The target is a helix-turn-helix domain from Megamonas: MQIEENEYILNYLTETFGIIRNYIEQQSEENKTLKNIINNTNKEVLKRVSPLGLVSASDAALLLGVKSKNTIYSLMDQHILPEVNINSLRMIHIDDIKELIKKQRGISKNDKRDK

The starting binder is a nanobody, numbered sequentially along its chain: QVQLVESGGGLVQAGGSLRLSCAASGSISNIYLLGWYRQAPGKQREVVATSLGSGRKYYADSVKGRFTISRDNDKNTVDLQMNNLKPEDTADYYCRAVAFIGLFSFLTYWGQGTQVTVSS

A model of the two together, with the target as the first chain:
Amino acid sequence: MQIEENEYILNYLTETFGIIRNYIEQQSEENKTLKNIINNTNKEVLKRVSPLGLVSASDAALLLGVKSKNTIYSLMDQHILPEVNINSLRMIHIDDIKELIKKQRGISKNDKRDK
Amino acid sequence: QVQLVESGGGLVQAGGSLRLSCAASGSISNIYLLGWYRQAPGKQREVVATSLGSGRKYYADSVKGRFTISRDNDKNTVDLQMNNLKPEDTADYYCRAVAFIGLFSFLTYWGQGTQVTVSS
């Protein structure tokens, strides 16, 4: 009786841990797929960077992961993202985008810790 | 909370030079950008020069070649060397700090200003 109860408990824990492990592995694989899609998008945008190192507001939005370039224009209007004007085009230097990407990733980690 | 203390303003003759200095203190670990703005009487405040944490620098077209911004990230200071000053450079000069406080969230801090007067 005691051996059968311990075996039942062990089997239950083993099955429960297996279900949890499979869920974690599935989430990890989905995250890898999303990271690959993001990395490929970034590579295509980086190919469009001009010889002067400038990108459009649309490409800046893609690189920063924002849906609307209105966010980019707001940052430019506030002089948080300095703009370079080329024949009426409002451009941004790629290195300033990279700096914001680094800050965004650091803040995302801090936000998770604060929750 | 970030505090900004400006110094170096004054009266100078056209063609002269001044060096403005700004020290940032307080909760300064999140400072992304330091810069200088100016406001002439009856006009809107305008950007003069900006220094990002990466070391990249930007200047208004009216001051390129005459003004040089420099930043010391260890001291959290930003200086503006102003050479070949002209009467149209006469303004109140303000230090600006932009702190990164969250995902695409920023706070801007302003100094009290320092007056620069360029006589003809």

All structures and binding effects here are computed rather than measured, so experiments might tell a different story.

Q: Would you expect R96D to destabilise the binder–target complex?

A: Yes, the complex is predicted to be much less stable. In CDR3, the binder's Arg96 hydrogen-bonds to the backbone of target Gln78. Aspartate is shorter and cannot donate that bond, which may be why the variant has no reliably modelled pose. The starting design remains the parent sequence.

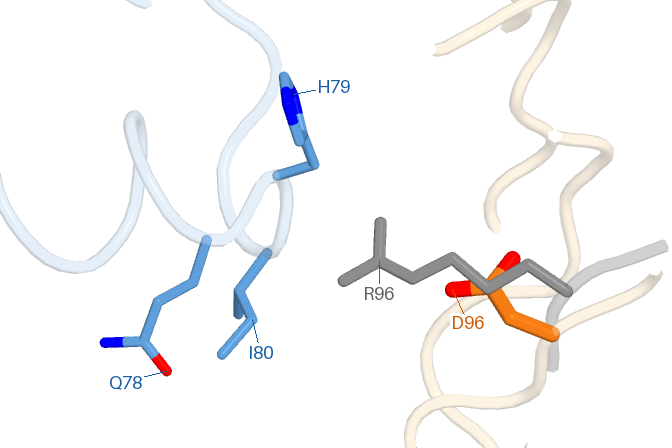
R96D is shown with the old side chain in gray, the new one in orange, and target residues Gln78, His79 and Ile80 in blue. Each close-up shows one of several predicted models, with close polar atoms joined by dashes; only those that persist from model to model count as bonds in the text.

Q: Would R56T be a gain or a loss for binding to the target?

A: A large predicted loss. The binder's Arg56, in CDR2, rests against target His93, hydrogen-bonds to it and forms a salt bridge with target Asp96. Threonine's placement is uncertain, but it lacks the charge and probably the reach to do the same.

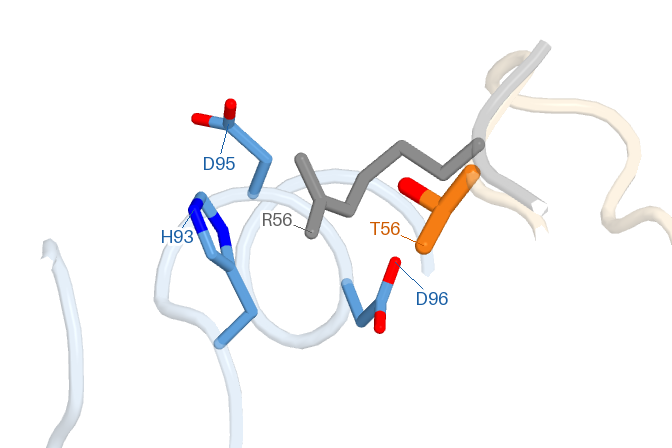
R56T is laid onto the parent's pose beside target His93, Asp95 and Asp96.

Q: Does the R56A variant enhance binding to the target?

A: No, it sharply reduces predicted binding. No dependable pose emerges, and alanine's lone methyl group presumably replaces none of arginine's contacts with target His93 and Asp96.

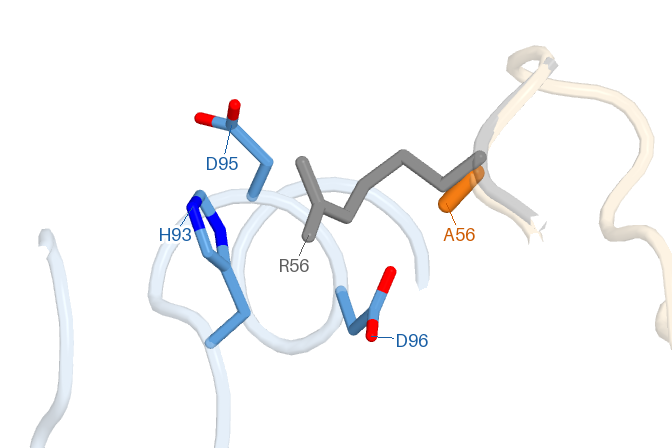
R56A is overlaid on the parent's pose near target His93, Asp95 and Asp96.

Q: Would Y32F be considered an affinity-maturing change?

A: No, it erodes predicted affinity. The binder's Tyr32, in CDR1, lies against target Ile80, Glu99 and Leu100 and hydrogen-bonds to the Ile80 backbone. Phenylalanine keeps the ring but drops the hydroxyl, so the missing donor is a plausible cause, though the variant's own contacts are unresolved.

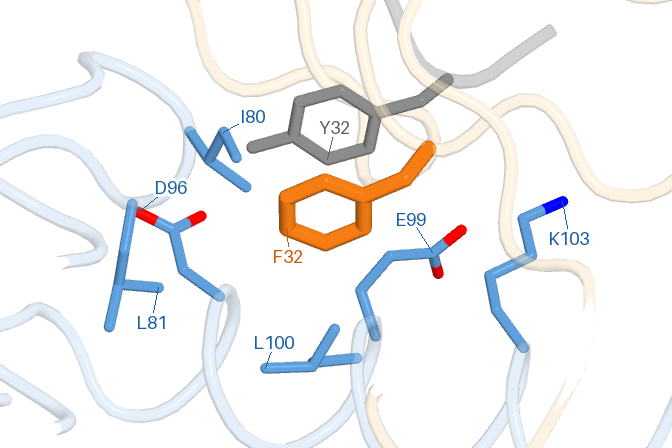
Y32F appears with target residues including Ile80, Glu99, Leu100 and Lys103.

Q: Can you tell me how binding shifts, if at all, with R56N?

A: Predicted binding shifts steeply downward. Asparagine can form hydrogen bonds, but it is neutral and much shorter than arginine. Without a trustworthy pose, we can only infer that polarity alone is not enough beside target His93 and Asp96.

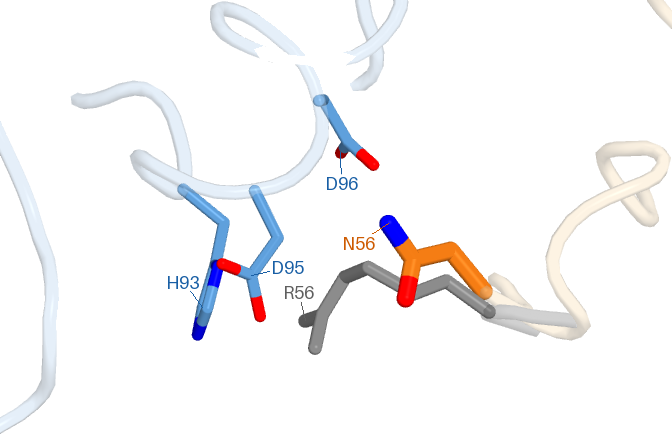
R56N is placed on the parent's pose next to target His93, Asp95 and Asp96.

Q: Does R56S reduce the binder's affinity for the target?

A: Yes, it greatly reduces computed affinity. The bound arrangement is unclear, but serine's hydroxyl probably sits too close to the binder's backbone to take over arginine's bond to target His93, and it offers little surface for packing.

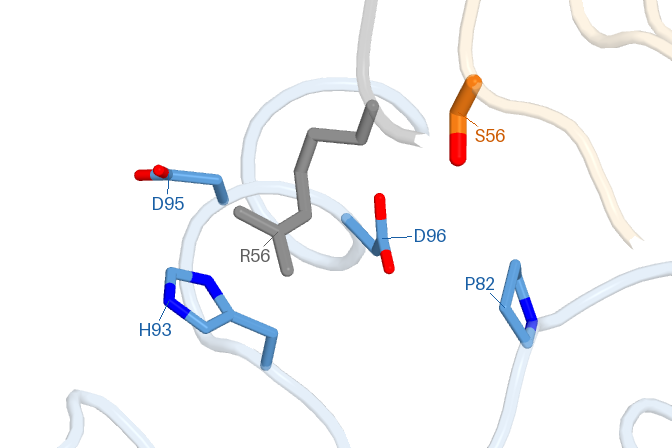
R56S is shown with target Pro82, His93, Asp95 and Asp96.

Q: Would you expect F106V to destabilise the complex?

A: Yes, the prediction is for strong destabilisation. The binder's Phe106, in CDR3, nestles against a greasy patch of target Leu75, Ile80 and Leu100. Valine is also hydrophobic but is likely too small to span that patch, and the variant cannot be placed with confidence.

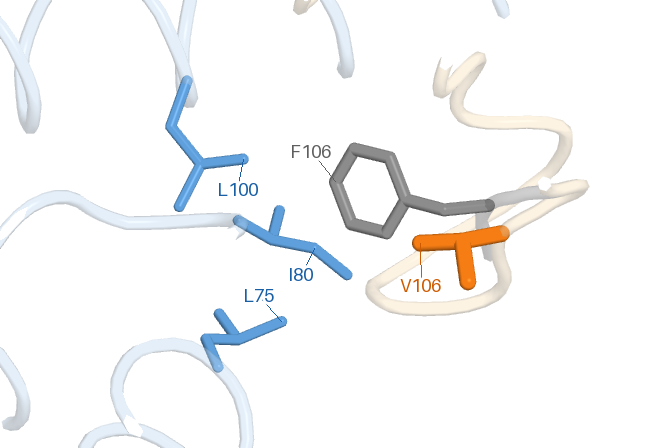
F106V is drawn alongside target Leu75, Ile80 and Leu100.

Q: Would Y58W be a gain or a loss for binding?

A: A predicted loss. In CDR2, the binder's Tyr58 presses against target Pro82 and Asp96 and hydrogen-bonds to that aspartate. Tryptophan is bulkier and carries its donor in a different place, so it may fit less well, although its pose is too uncertain to confirm this.

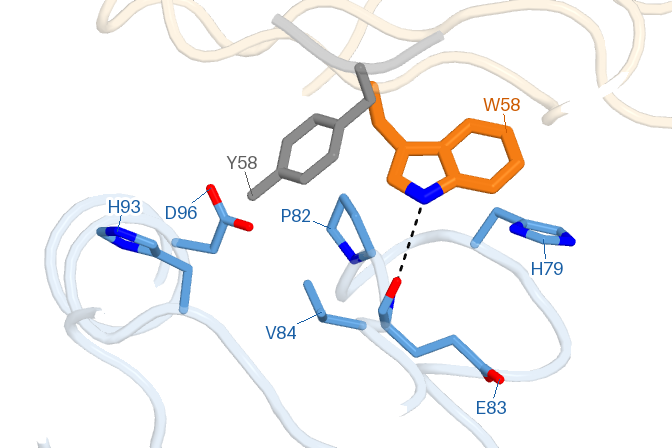
Y58W appears with target residues including Pro82, Val84, His93 and Asp96.

Q: Does the F106Y variant enhance binding?

A: No, it reduces modelled binding. Where phenylalanine touches target Leu75, Ile80 and Leu100, tyrosine keeps only Ile80. The binder's Phe100 also loses touch with target Lys103 and Gln104, while its Tyr32 picks up Lys103. The added hydroxyl seems poorly suited to this nonpolar patch and may nudge the loop aside.

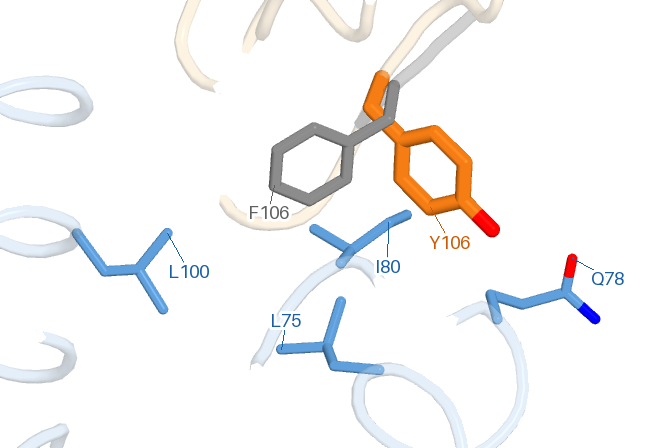
F106Y is shown beside target Leu75, Gln78, Ile80 and Leu100.

Q: Would Y58K count as an affinity-maturing change?

A: No, it severely erodes predicted affinity. Lysine could in principle pair with target Asp96, but no convincing pose supports that. A flexible, charged chain is probably a poor substitute for a ring lying against target Pro82.

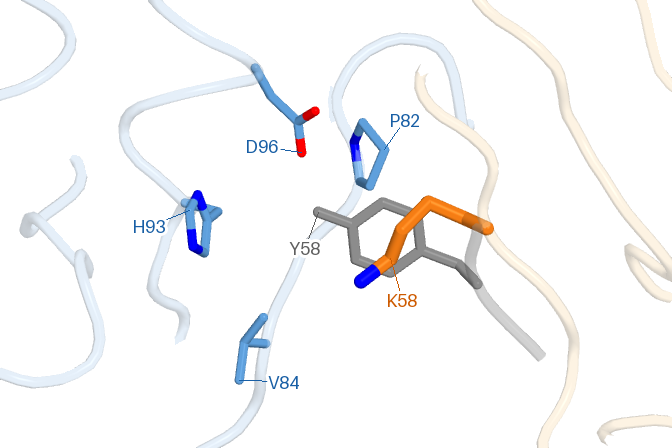
Y58K is drawn with target Pro82, Val84, His93 and Asp96.

Q: How does binding shift, if at all, with L52H?

A: It shifts far downward in the prediction. The binder's Leu52, in CDR2, sits against target Pro82 and Asp96. Histidine's flat, more polar ring may not reproduce that fit, though the variant's geometry remains unsettled.

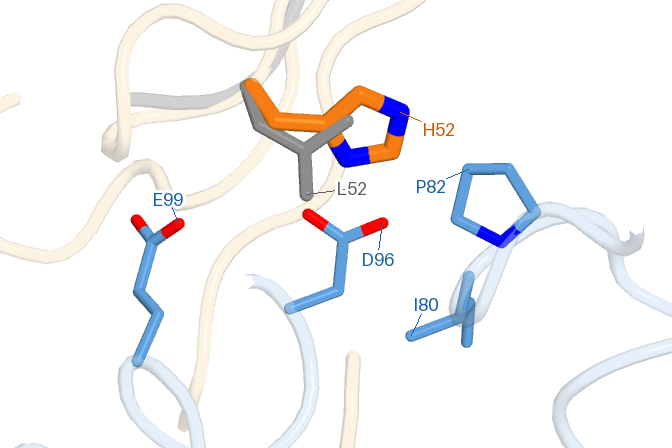
L52H is laid onto the parent's pose near target Ile80, Pro82, Asp96 and Glu99.

Q: Does R56P reduce the binder's affinity?

A: Yes, expected affinity falls a long way. Proline offers neither a donor for target His93 nor a charge for target Asp96, and its rigid backbone could distort CDR2. There is no reliable pose to separate these explanations.

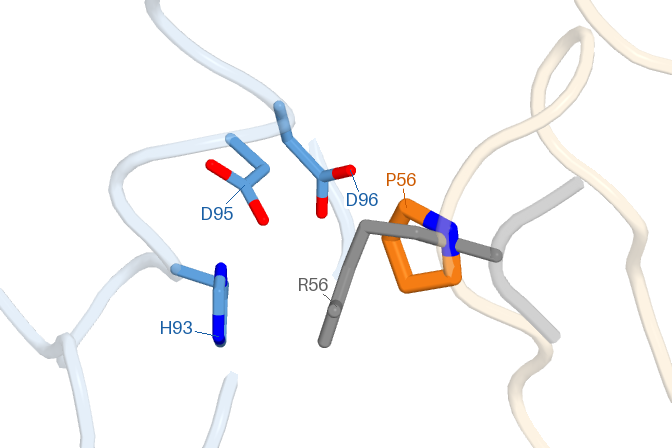
R56P is overlaid on the parent's pose with target His93, Asp95 and Asp96.

Q: Would you expect F100M to destabilise the complex?

A: No, the complex is predicted to be more stable. The binder's Phe100, in CDR3, lies along a target helix at Leu100, Lys103, Gln104 and Ile107, and methionine keeps all but Leu100.

Elsewhere on the binder, Phe104 gains a backbone hydrogen bond to target Gln104, Tyr32 meets target Lys103, and Ser54 settles against target Glu99. In exchange, Tyr32 loses its bond to target Ile80 and its contact with Glu99, and binder Gly53 loses its backbone bond to Glu99. Flexible methionine may let the loops seat better, but this mixed picture does not clearly explain the gain. F100M joins the parent sequence.

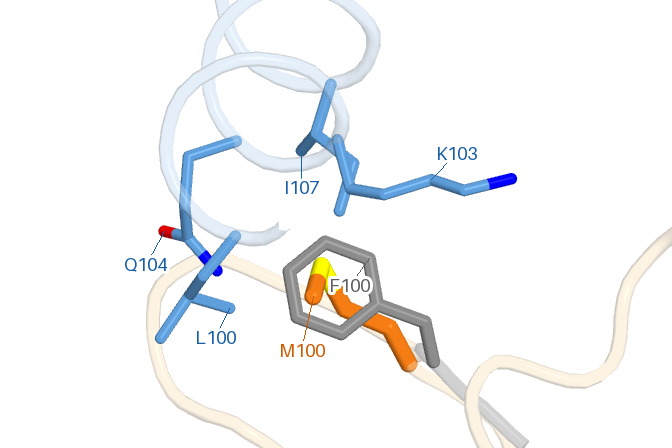
F100M is shown with target Leu100, Lys103, Gln104 and Ile107.

Q: Would Y58L be a gain or a loss for binding?

A: A predicted loss against the updated parent sequence. Leucine still touches target Pro82 but gives up both the packing and the hydrogen bond with target Asp96, suggesting that hydrophobic contact does only part of tyrosine's job. Meanwhile, binder Tyr32 trades target Lys103 for Glu99. Tyr58 stays.

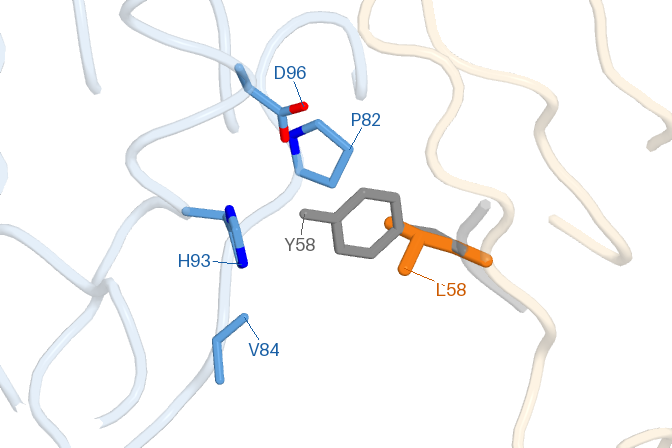
Y58L appears beside target Pro82, Val84, His93 and Asp96.

Q: Does the R56F variant enhance binding?

A: No, it weakens computed binding dramatically. Phenylalanine might stack on target His93, but it cannot supply arginine's polar interactions, and no credible pose results. Bulk alone appears insufficient, and Arg56 stays.

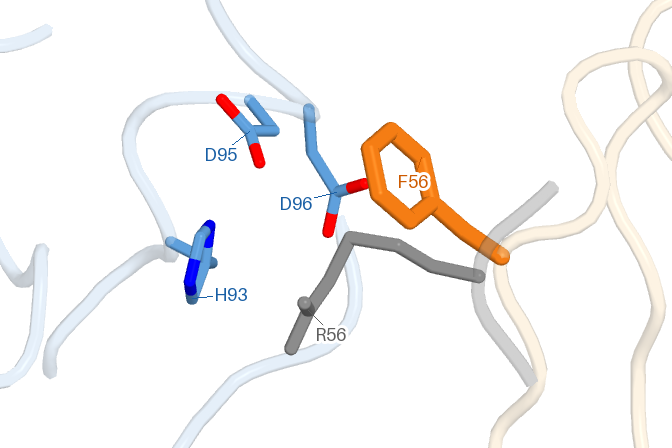
R56F is placed on the parent's pose near target His93, Asp95 and Asp96.

Q: Would Y32W be considered an affinity-maturing change?

A: Yes, it is predicted to mature affinity. In the parent sequence, binder Tyr32 touches target Ile80, Leu100 and Lys103. Tryptophan keeps these, regains target Glu99 and restores the hydrogen bond to the Ile80 backbone. Its broader ring and NH donor probably explain the gain, which comes even though binder Arg56 loses its salt bridge to target Asp96. Y32W is carried forward.

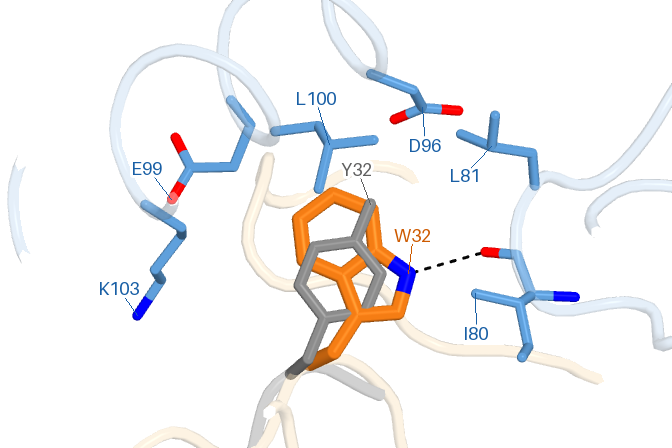
Y32W is drawn with target residues including Ile80, Glu99, Leu100 and Lys103.

The best design overall combines Y32W and F100M: QVQLVESGGGLVQAGGSLRLSCAASGSISNIWLLGWYRQAPGKQREVVATSLGSGRKYYADSVKGRFTISRDNDKNTVDLQMNNLKPEDTADYYCRAVAMIGLFSFLTYWGQGTQVTVSS

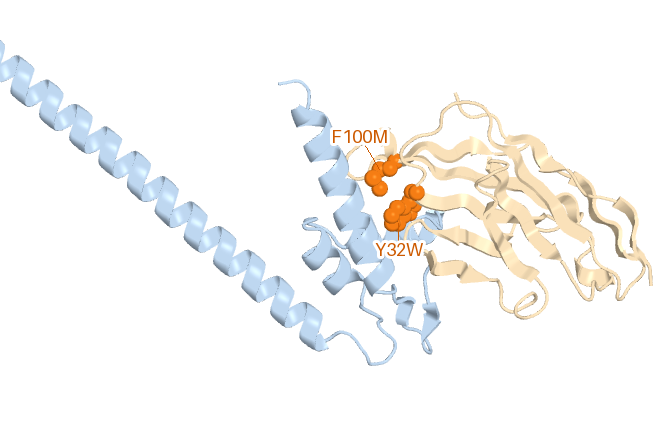
The whole final complex shows the target in pale blue and the binder in pale orange, with the Y32W and F100M side chains as orange spheres.

This design is predicted to bind far better than the starting nanobody, with moderate confidence in its modelled interface.

So what does this target want? The predictions favor hydrophobic cover around its Ile80 and Leu100, edged with well-placed hydrogen bonds. At binder position 32, that means a large aromatic with a donor, preferably tryptophan. At position 100, methionine suits the target helix better than phenylalanine. Position 106 favors a large nonpolar ring, with phenylalanine ahead of both valine and tyrosine.

In CDR2, the predictions favor keeping Leu52 against target Pro82, and Tyr58 to engage both Pro82 and Asp96. Binder Arg56 beats every replacement tried, perhaps more for its reach and bonding to target His93 than for its salt bridge, which the best design lacks. In CDR3, Arg96 is worth keeping as a donor to the backbone of target Gln78.

The changes to avoid, by these predictions, are shortening or neutralising the binder's Arg56, reversing the charge at position 96, removing the donor at 32, replacing tyrosine at 58, and adding polarity at 52 or 106.